# Mutating a nanobody against a DUF3303 domain-containing protein

The target was a DUF3303 domain-containing protein from Alphaproteobacteria, possibly a single domain of the full protein.

Target sequence: MNVFFHGTISAGFEVLKTRIEDHMAGEMGKWVSEYRLADLGDGEVMCAMNVTDMESFGSLISSPEEAQWDIDNGAKYKSYMMEEMQDG

Starting nanobody (VHH): QVQLQESGGGLVQPGGSLRLSCAASGTTISNDLLGWYRQAPGKERELVASIFILDYTNYAESVEGRFTISRDNVKNTLYLQMNSLKPEDTAMYYCRDQSDGSWGQGTQVTVSS

Folding the sequences together gives this model.
């Protein structure tokens, strides 16, 4: 996993889950090899993703369509790059 | 408390340039999805440009090649460089921090001869 999101969604966890599933069935599935989505309650969510094409993924996340979806559903999140810790 | 303060708007001739700034306080913007929106009289607010982590950017078709979004994480400030301005670019311009849902109060850009 190399990208992490933490935030809230006013429309609720199931709305976010459905959106991610729809995206994974479409173009995002070409750029993201796996993800884990966690419901923290009260609209709070976390999502970890393994992004294999960061340019295409970034273009989707920053697109006008996704920005409007986030506004319409009250999605608010911070994004982080993750790097696997090296022991040794 | 997150606050966004826009500046840099004004009256400019067609073909001119302006640089908008959005100073953020109450949060750091380095991990945020940020955007510039505009709203012309009688029209809906539209996304003009956005910037994601690692400075991945997106632009509305109508401004691509003319406008450049950027940010300075040290100054905690978002920018919009607007070149080759057209009368159609006349609008109130707003910055938005998607991470907390905050909007600035807007800065007017007017492009007329």
């Amino acid at each position: 996993m190399n990208v992490f999101f933490h935030g809230t969604i006013s429309a609720g966890f199931e709305v976010l889950k459905t959106r991610i599933e729809d995206h994974m069935a479409g173009e995002m599935g070409k750029w993201v090899s796996e993800y884990r989505l966690a419901d923290l309650g009260d609209g709070e969510v976390m999502c970890a993703m393994n992004v294999t094409d960061m340019e295409s993924f970034g273009s989707l996340i920053s697109s006008p369509e996704e920005a409007q979806w986030d506004i319409d559903n009250g999605a608010k999140y911070k994004s982080y790059m993750m790097e696997e810790m090296q022991d040794g | 408390q997150v606050q966004l303060q826009e500046s840099g708007g004004g009256l400019v001739q067609p073909g001119g340039s302006l640089r908008l700034s959005c100073a953020a306080s109450g949060t750091t913007i380095s991990n945020d999805l940020l955007g510039w929106y505009r709203q012309a009289p009688g029209k809906e607010r539209e996304l003009v440009a956005s910037i994601f982590i690692l400075d991945y950017t997106n632009y509305a078709e109508s401004v691509e090649g003319r406008f450049t979004i950027s940010r300075d994480n040290v100054k905690n400030t978002l920018y919009l460089q607007m070149n080759s301005l057209k009368p159609e670019d006349t609008a109130m311009y707003y910055c938005r921090d998607q991470s907390d849902g905050s909007w600035g109060q807007g800065t007017q850009v007017t492009v007329s001869s």

The site combined a helical stretch of the target, from Met54 to Ile71, with a strand from Ala75 to Met81 and the nearby Phe5. Residues are numbered sequentially along each chain, with no antibody numbering scheme.

All structures and outcomes here were computed, and none was confirmed by experiment. Each mutant was built on and compared with the reference, meaning the best design up to that point.

## I53Y

Ile53 in the binder's CDR2 rested against the target's Ser79 and Met81. With I53Y, predicted binding deteriorated sharply relative to the reference, and the starting design was kept. The mutant could not be placed reliably on the target, so its contacts were unknown. An aromatic ring may have been too bulky beside the strand.

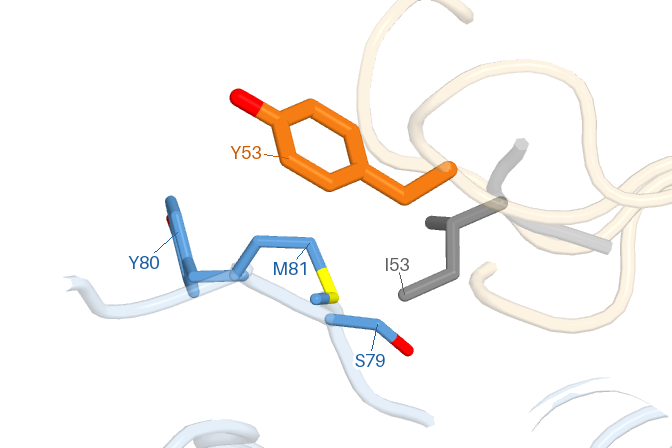
I53Y near target Ser79, Tyr80 and Met81, with the old side chain gray, the new one orange and target residues blue. Dashes in these pictures mark polar contacts in a single prediction; the discussion ignores those that don't recur across predictions.

## L33Y

Leu33 in CDR1 lay against the target's Ser62. In the L33Y mutant, the modelled interaction was weakened, and leucine stayed. The complex was again too uncertain to read, though a longer side chain might have crowded the target's helical stretch.

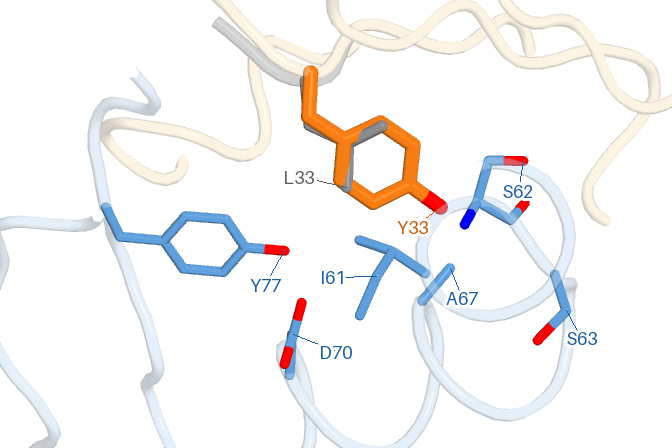
L33Y with target Ile61, Ser62, Ala67, Asp70 and Tyr77.

## S50I

Ser50 in CDR2 hydrogen-bonded to the backbone of the target's Ser62. With S50I made, binding was expected to be comparable, and the reference did not change. Ile50 pressed against Ser62 instead, while binder Leu33 lost that contact and binder Gln98 left target Asp70 and Ala75. The hydrogen bond from position 50 therefore seemed replaceable.

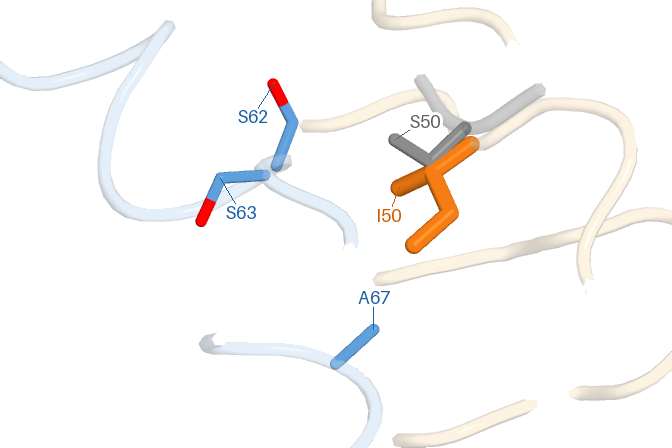
S50I with target Ser62, Ser63 and Ala67.

## D100E

Asp100 in CDR3 only grazed the target's Lys76. For D100E, predicted binding improved, and this mutant became the reference. Glu100 formed a salt bridge with the target's Lys78. The extra methylene probably let the same negative charge reach a lysine that aspartate had not engaged.

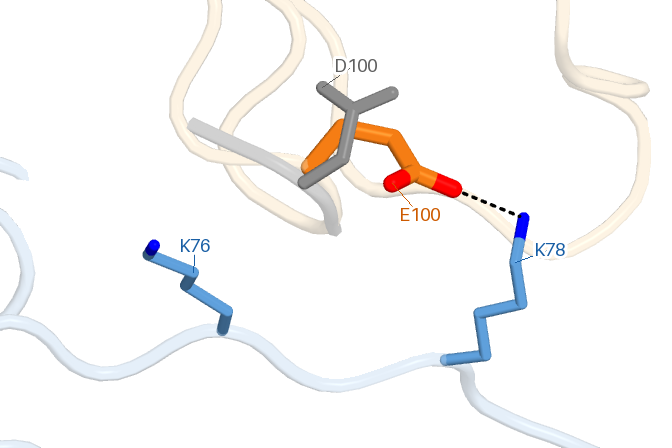
D100E with target Lys76 and Lys78.

## Y56K + S99D

Tyr56 in CDR2 covered the target's Met54, Glu55 and Gly58, and Ser99 in CDR3 hydrogen-bonded to the backbone of target Tyr77. In this double mutant, the computed interaction was greatly weakened, and neither mutation was kept. No dependable arrangement of the complex emerged. Losing the aromatic surface or putting a charge beside the strand could each have been costly, but their effects could not be separated.

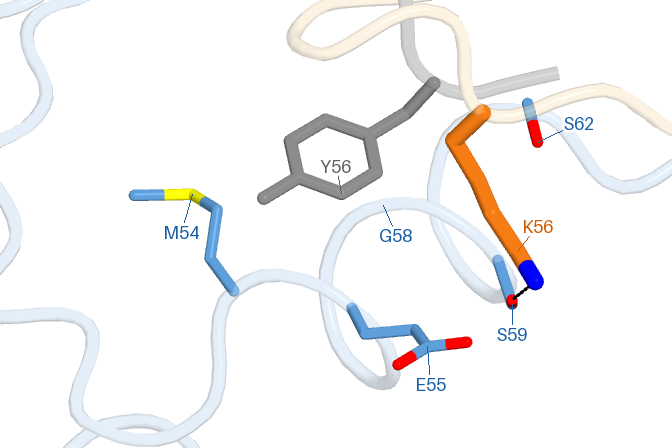
Y56K with target Met54, Glu55, Gly58, Ser59 and Ser62.

## D32Y

Asp32 in CDR1 formed a salt bridge with the target's Lys78. Once D32Y was made, binding was predicted to be far poorer, so aspartate was retained. Tyr32 lay against target Phe5, Tyr77 and Lys78 and hydrogen-bonded to Asp70. However, the salt bridge was gone, as were the bonds from binder Thr27 and Thr28 to Lys78 and the backbone pairing of binder Asn31 with target Ser79. The new contacts apparently could not replace that polar network.

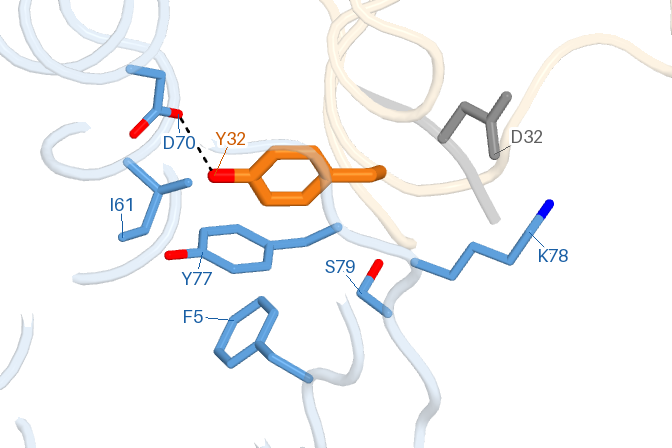
D32Y with target Phe5, Asp70, Tyr77, Lys78 and Ser79.

## L33R + S99G

The binder's Leu33 touched target Ser62, and its Ser99 bonded to the backbone of target Tyr77. Relative to the reference, predicted binding deteriorated, and the pair was dropped. Arg33 made a salt bridge with target Asp70 and hydrogen bonds to Tyr77 and the Ile61 backbone, whereas Gly99 only brushed Lys76 and Tyr77. The cost of burying arginine, the missing serine bond, or both may have outweighed those gains.

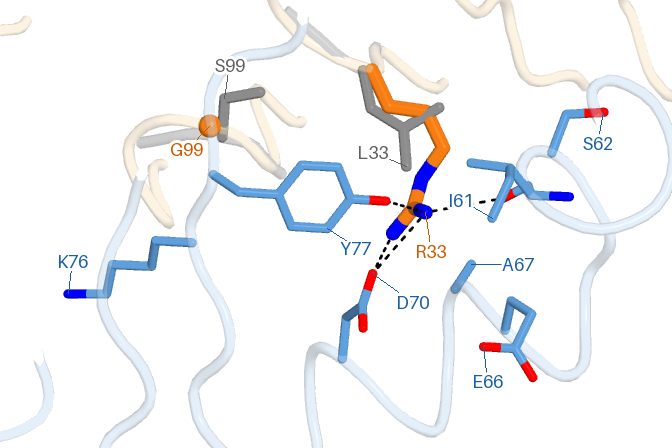
L33R + S99G with target Ile61, Ser62, Asp70, Lys76 and Tyr77.

## L54F

Leu54 in CDR2 sat against the target's Met81. In the L54F mutant, the modelled interaction was weakened, and the reference stood. Phe54 touched the same methionine and found no new partner, so the contacts did not explain the loss.

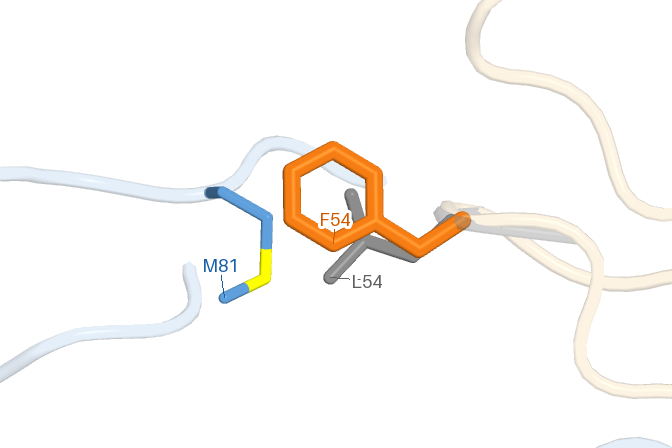
L54F beside target Met81.

## S99T

The binder's Ser99 hydrogen-bonded to the backbone of the target's Tyr77. With S99T in place, binding was expected to be much poorer, and serine stayed. The model gave no trustworthy complex. Threonine retains a hydroxyl, so its added methyl group may have obstructed a close approach to the strand. Together with the aspartate and glycine double mutants, this suggested a need for a side chain both small and able to donate a hydrogen bond.

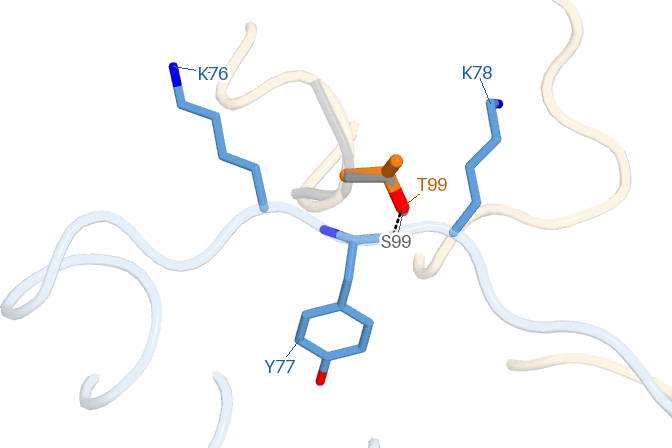
S99T with target Lys76, Tyr77 and Lys78.

## N58Q

Asn58 in CDR2 hydrogen-bonded to the backbone of the target's Ser59 and leaned on Ser62. For N58Q, computed binding deteriorated, and the mutation was set aside. Gln58 kept those interactions and added a further hydrogen bond and closer contact with Ser59. The contacts alone did not account for the result, although a longer side chain may have fitted awkwardly against the helix.

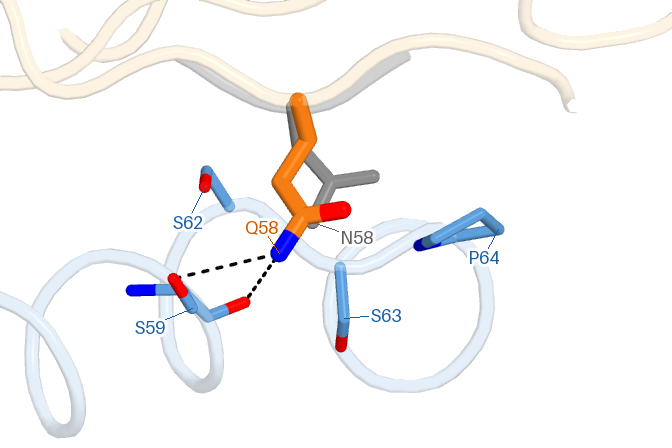
N58Q with target Ser59, Ser62, Ser63 and Pro64.

## D32R + R96K

The binder's Asp32 paired with target Lys78, while Arg96 in CDR3 made only marginal contact with target Ile71. In this mutant, the predicted interaction was severely weakened, and both mutations were discarded. Lys96 settled against target Ala67 and Ile71, but Arg32 placed a positive charge next to Lys78. As with D32Y, binder Thr27 and Thr28 lost their bonds to that lysine, and Asn31 lost its backbone pairing. This pointed toward loss of the acid at position 32, though R96K was never tested alone.

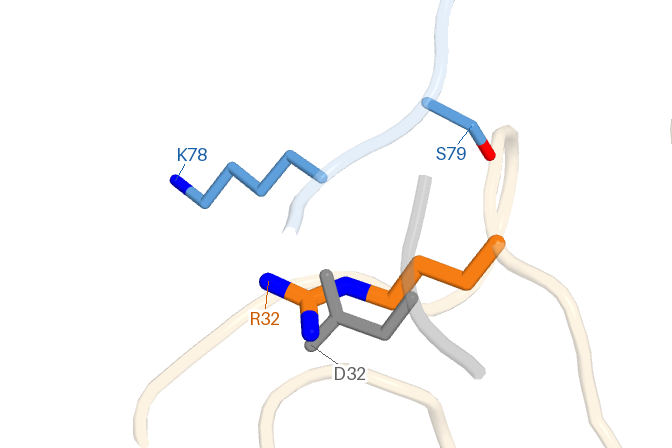
D32R with target Lys78 and Ser79.

## F52H

Phe52 in CDR2 nestled among the target's Phe5, Phe57, Gly58, Ile61 and Ser79. With F52H made, binding was predicted to be far poorer, so phenylalanine remained. His52 kept only the Ile61 contact and added a hydrogen bond to target Tyr77, while binder Asn31 lost a bond to the backbone of target Ser79. The smaller, more polar ring probably filled this largely hydrophobic pocket poorly.

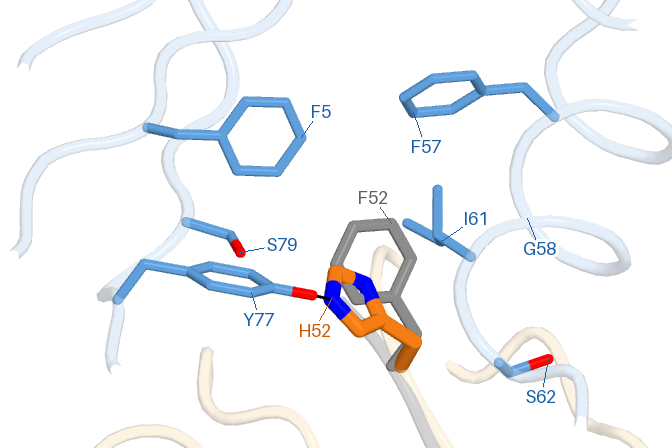
F52H with target Phe5, Phe57, Gly58, Ile61, Tyr77 and Ser79.

## I53V + L54F

The binder's Ile53 touched target Ser79 and Met81, and its Leu54 also touched Met81. Against the reference, modelled binding deteriorated, and neither mutation was carried forward. Val53 reached Ser79 but no longer Met81, which Phe54 still contacted. Since L54F alone had also lowered predicted binding, the loss could not be assigned to the shorter valine.

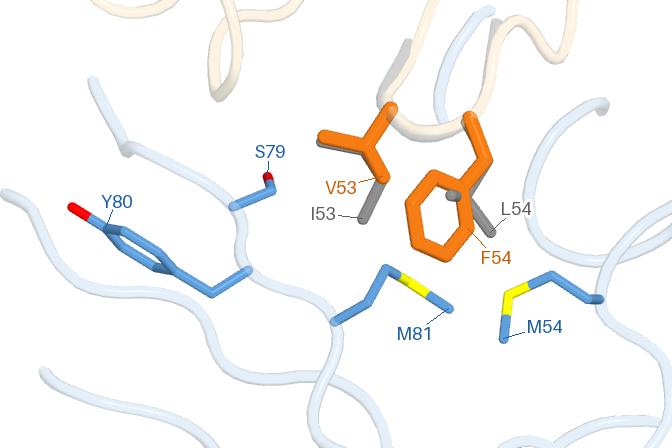
I53V + L54F with target Met54, Ser79, Tyr80 and Met81.

## N31D

Asn31 in CDR1 paired backbone to backbone with the target's Ser79, made another hydrogen bond to that backbone, and rested on Tyr80. In the N31D mutant, the computed interaction was greatly weakened, and asparagine was kept. Asp31 hardly reached Ser79, and binder Ile53 also lost contact with it. Aspartate lacks the amide's hydrogen-bond donor, and its charge would suit a backbone carbonyl poorly, which may have loosened the loop from the strand.

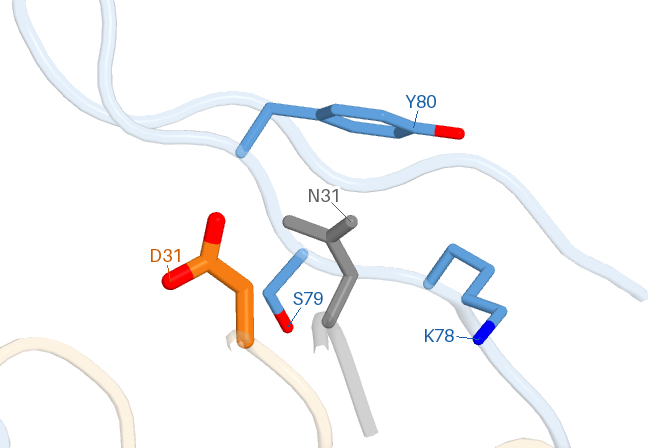
N31D with target Lys78, Ser79 and Tyr80.

## T28N

Thr28 in CDR1 hydrogen-bonded through its backbone to the target's Lys78. Given T28N, binding was expected to be poorer, and the reference was unchanged. Asn28 only skimmed Lys78, and binder Asn31 lost its hold on target Ser79 and Tyr80, although framework Trp103 gained contact with target Ile71. Threonine may have helped shape CDR1 so that Asn31 could meet the strand.

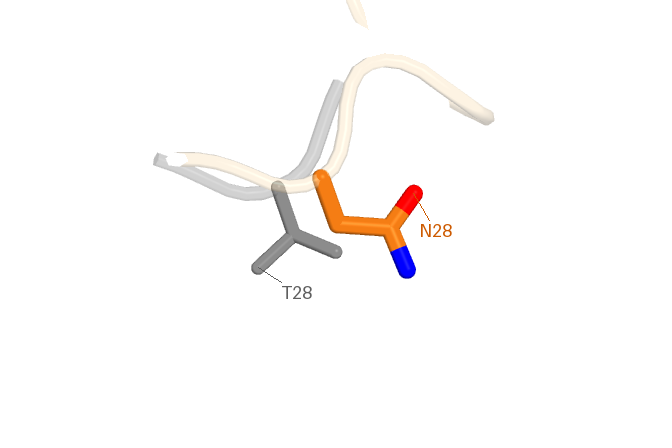
T28N, with no target residue close enough to be drawn.

## G101W

Gly101 in CDR3 lay just within reach of the target's Lys76. For G101W, predicted binding deteriorated steeply, and glycine stayed. Trp101 spread over target Gly74, Ala75 and Lys76 and bonded to the Ala75 backbone. Some contacts appeared elsewhere, but binder Tyr37 lost target Ile71, binder Ser50 lost its bond to Ser62, and binder Phe52 lost Gly58. The large ring probably shifted the whole nanobody on the site.

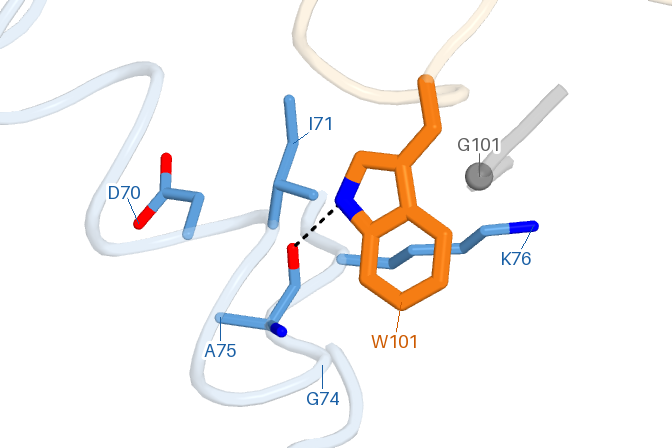
G101W with target Asp70, Ile71, Gly74, Ala75 and Lys76.

## N58F

The binder's Asn58 bonded to the backbone of target Ser59 and touched Ser62. In the N58F mutant, the modelled interaction was weakened, and the mutation was not kept. Phe58 lay along target Ser62, Ser63 and Pro64 without the hydrogen bond. Binder Tyr37 lost target Ile71, and binder Gln98 moved its bond from target Ala75 to Ala67. As with glutamine, extra bulk seemed unwelcome here.

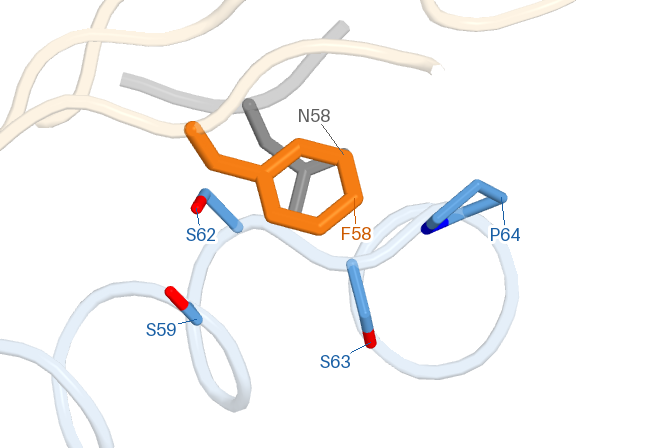
N58F with target Ser59, Ser62, Ser63 and Pro64.

## S30I

Ser30 in CDR1 had no persistent contact with the target. With S30I made, binding was predicted to be better, and this mutant became the reference, still carrying D100E. Ile30 made no persistent contact either, but neighboring Asn31 now also rested against target Lys78. The benefit may have come indirectly through loop shape, though the contacts left the cause unclear.

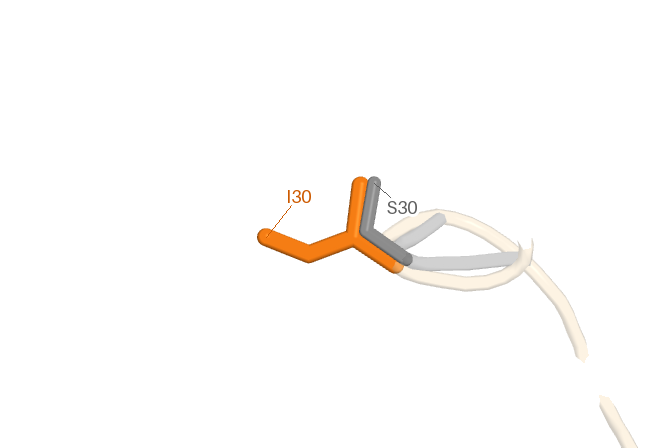
S30I, with no target residue close enough to be drawn.

## T57A + N58G

Thr57 in CDR2 only grazed the target's Ser62, while Asn58 touched it and hydrogen-bonded to target Ser59. Relative to the reference, computed binding improved, and both mutations were carried forward. Ala57 remained peripheral, and Gly58 bonded through its backbone to Ser62. Binder Leu33 moved from target Ser62 to Ile61, and framework Leu47 gained target Ala67. Binder Ser50 traded its hydrogen bond for simple contact with Ser62, and Thr28 lost its bond to target Lys78.

Removing a side chain may have let CDR2 settle closer to the helix, consistent with the results for glutamine and phenylalanine at position 58. Neither mutation was tested alone, so the credit belonged to the pair.

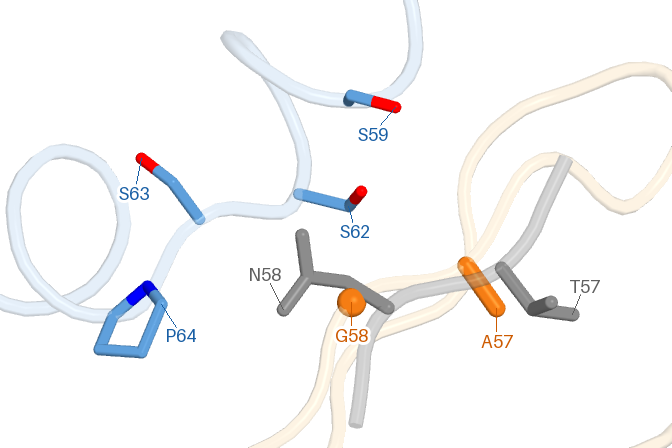
T57A + N58G with target Ser59, Ser62, Ser63 and Pro64.

## The final design

The best design overall was S30I + T57A + N58G + D100E. Its predicted binding was far better than that of the starting nanobody, and its interface was modelled with confidence.

Final sequence: QVQLQESGGGLVQPGGSLRLSCAASGTTIINDLLGWYRQAPGKERELVASIFILDYAGYAESVEGRFTISRDNVKNTLYLQMNSLKPEDTAMYYCRDQSEGSWGQGTQVTVSS

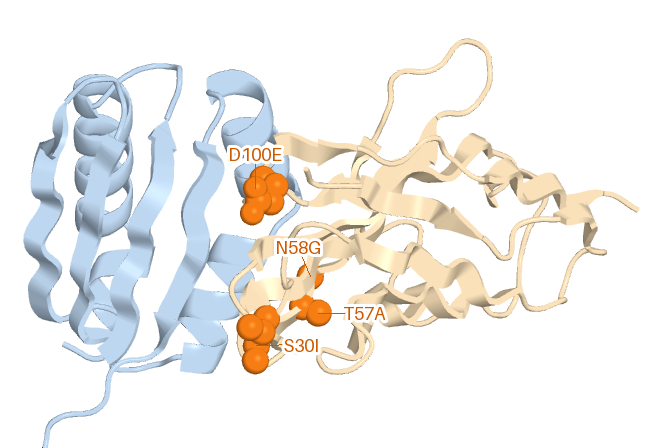
The whole final complex, with the target pale blue, the binder pale orange and side chains that differ from the start as orange spheres.

## What the predictions favored

Along the target's strand, the predictions favored precise polar partners. Target Lys78 was best met by the binder's Asp32 and Glu100, supported by Thr27. The backbone of target Ser79 called for the neutral amide of Asn31, and that of Tyr77 for the small hydroxyl side chain of Ser99. Behind these contacts, CDR1 fared better with threonine at 28 and isoleucine at 30.

The hydrophobic anchor was the binder's Phe52, set among target Phe5, Phe57 and Ile61. Aliphatic residues suited its surroundings, with Ile53 and Leu54 on target Met81 and Leu33 on Ile61. Binder Tyr56 covered the target's helix near Met54, while framework Tyr37, Leu47 and Trp103 met target Pro64, Ala67 and Ile71. Near target Ser62, the models preferred the small Ala57 and Gly58 together and accepted serine or isoleucine at 50.

The predictions argued against removing the acid at binder position 32, placing one at 31, or making the ring at 52 polar. They also disfavored larger side chains at 33, 53, 54, 58, 99 and 101. Added contacts often accompanied poorer predicted binding, especially when they came at the expense of CDR1's hold on the target's Lys78 and Ser79.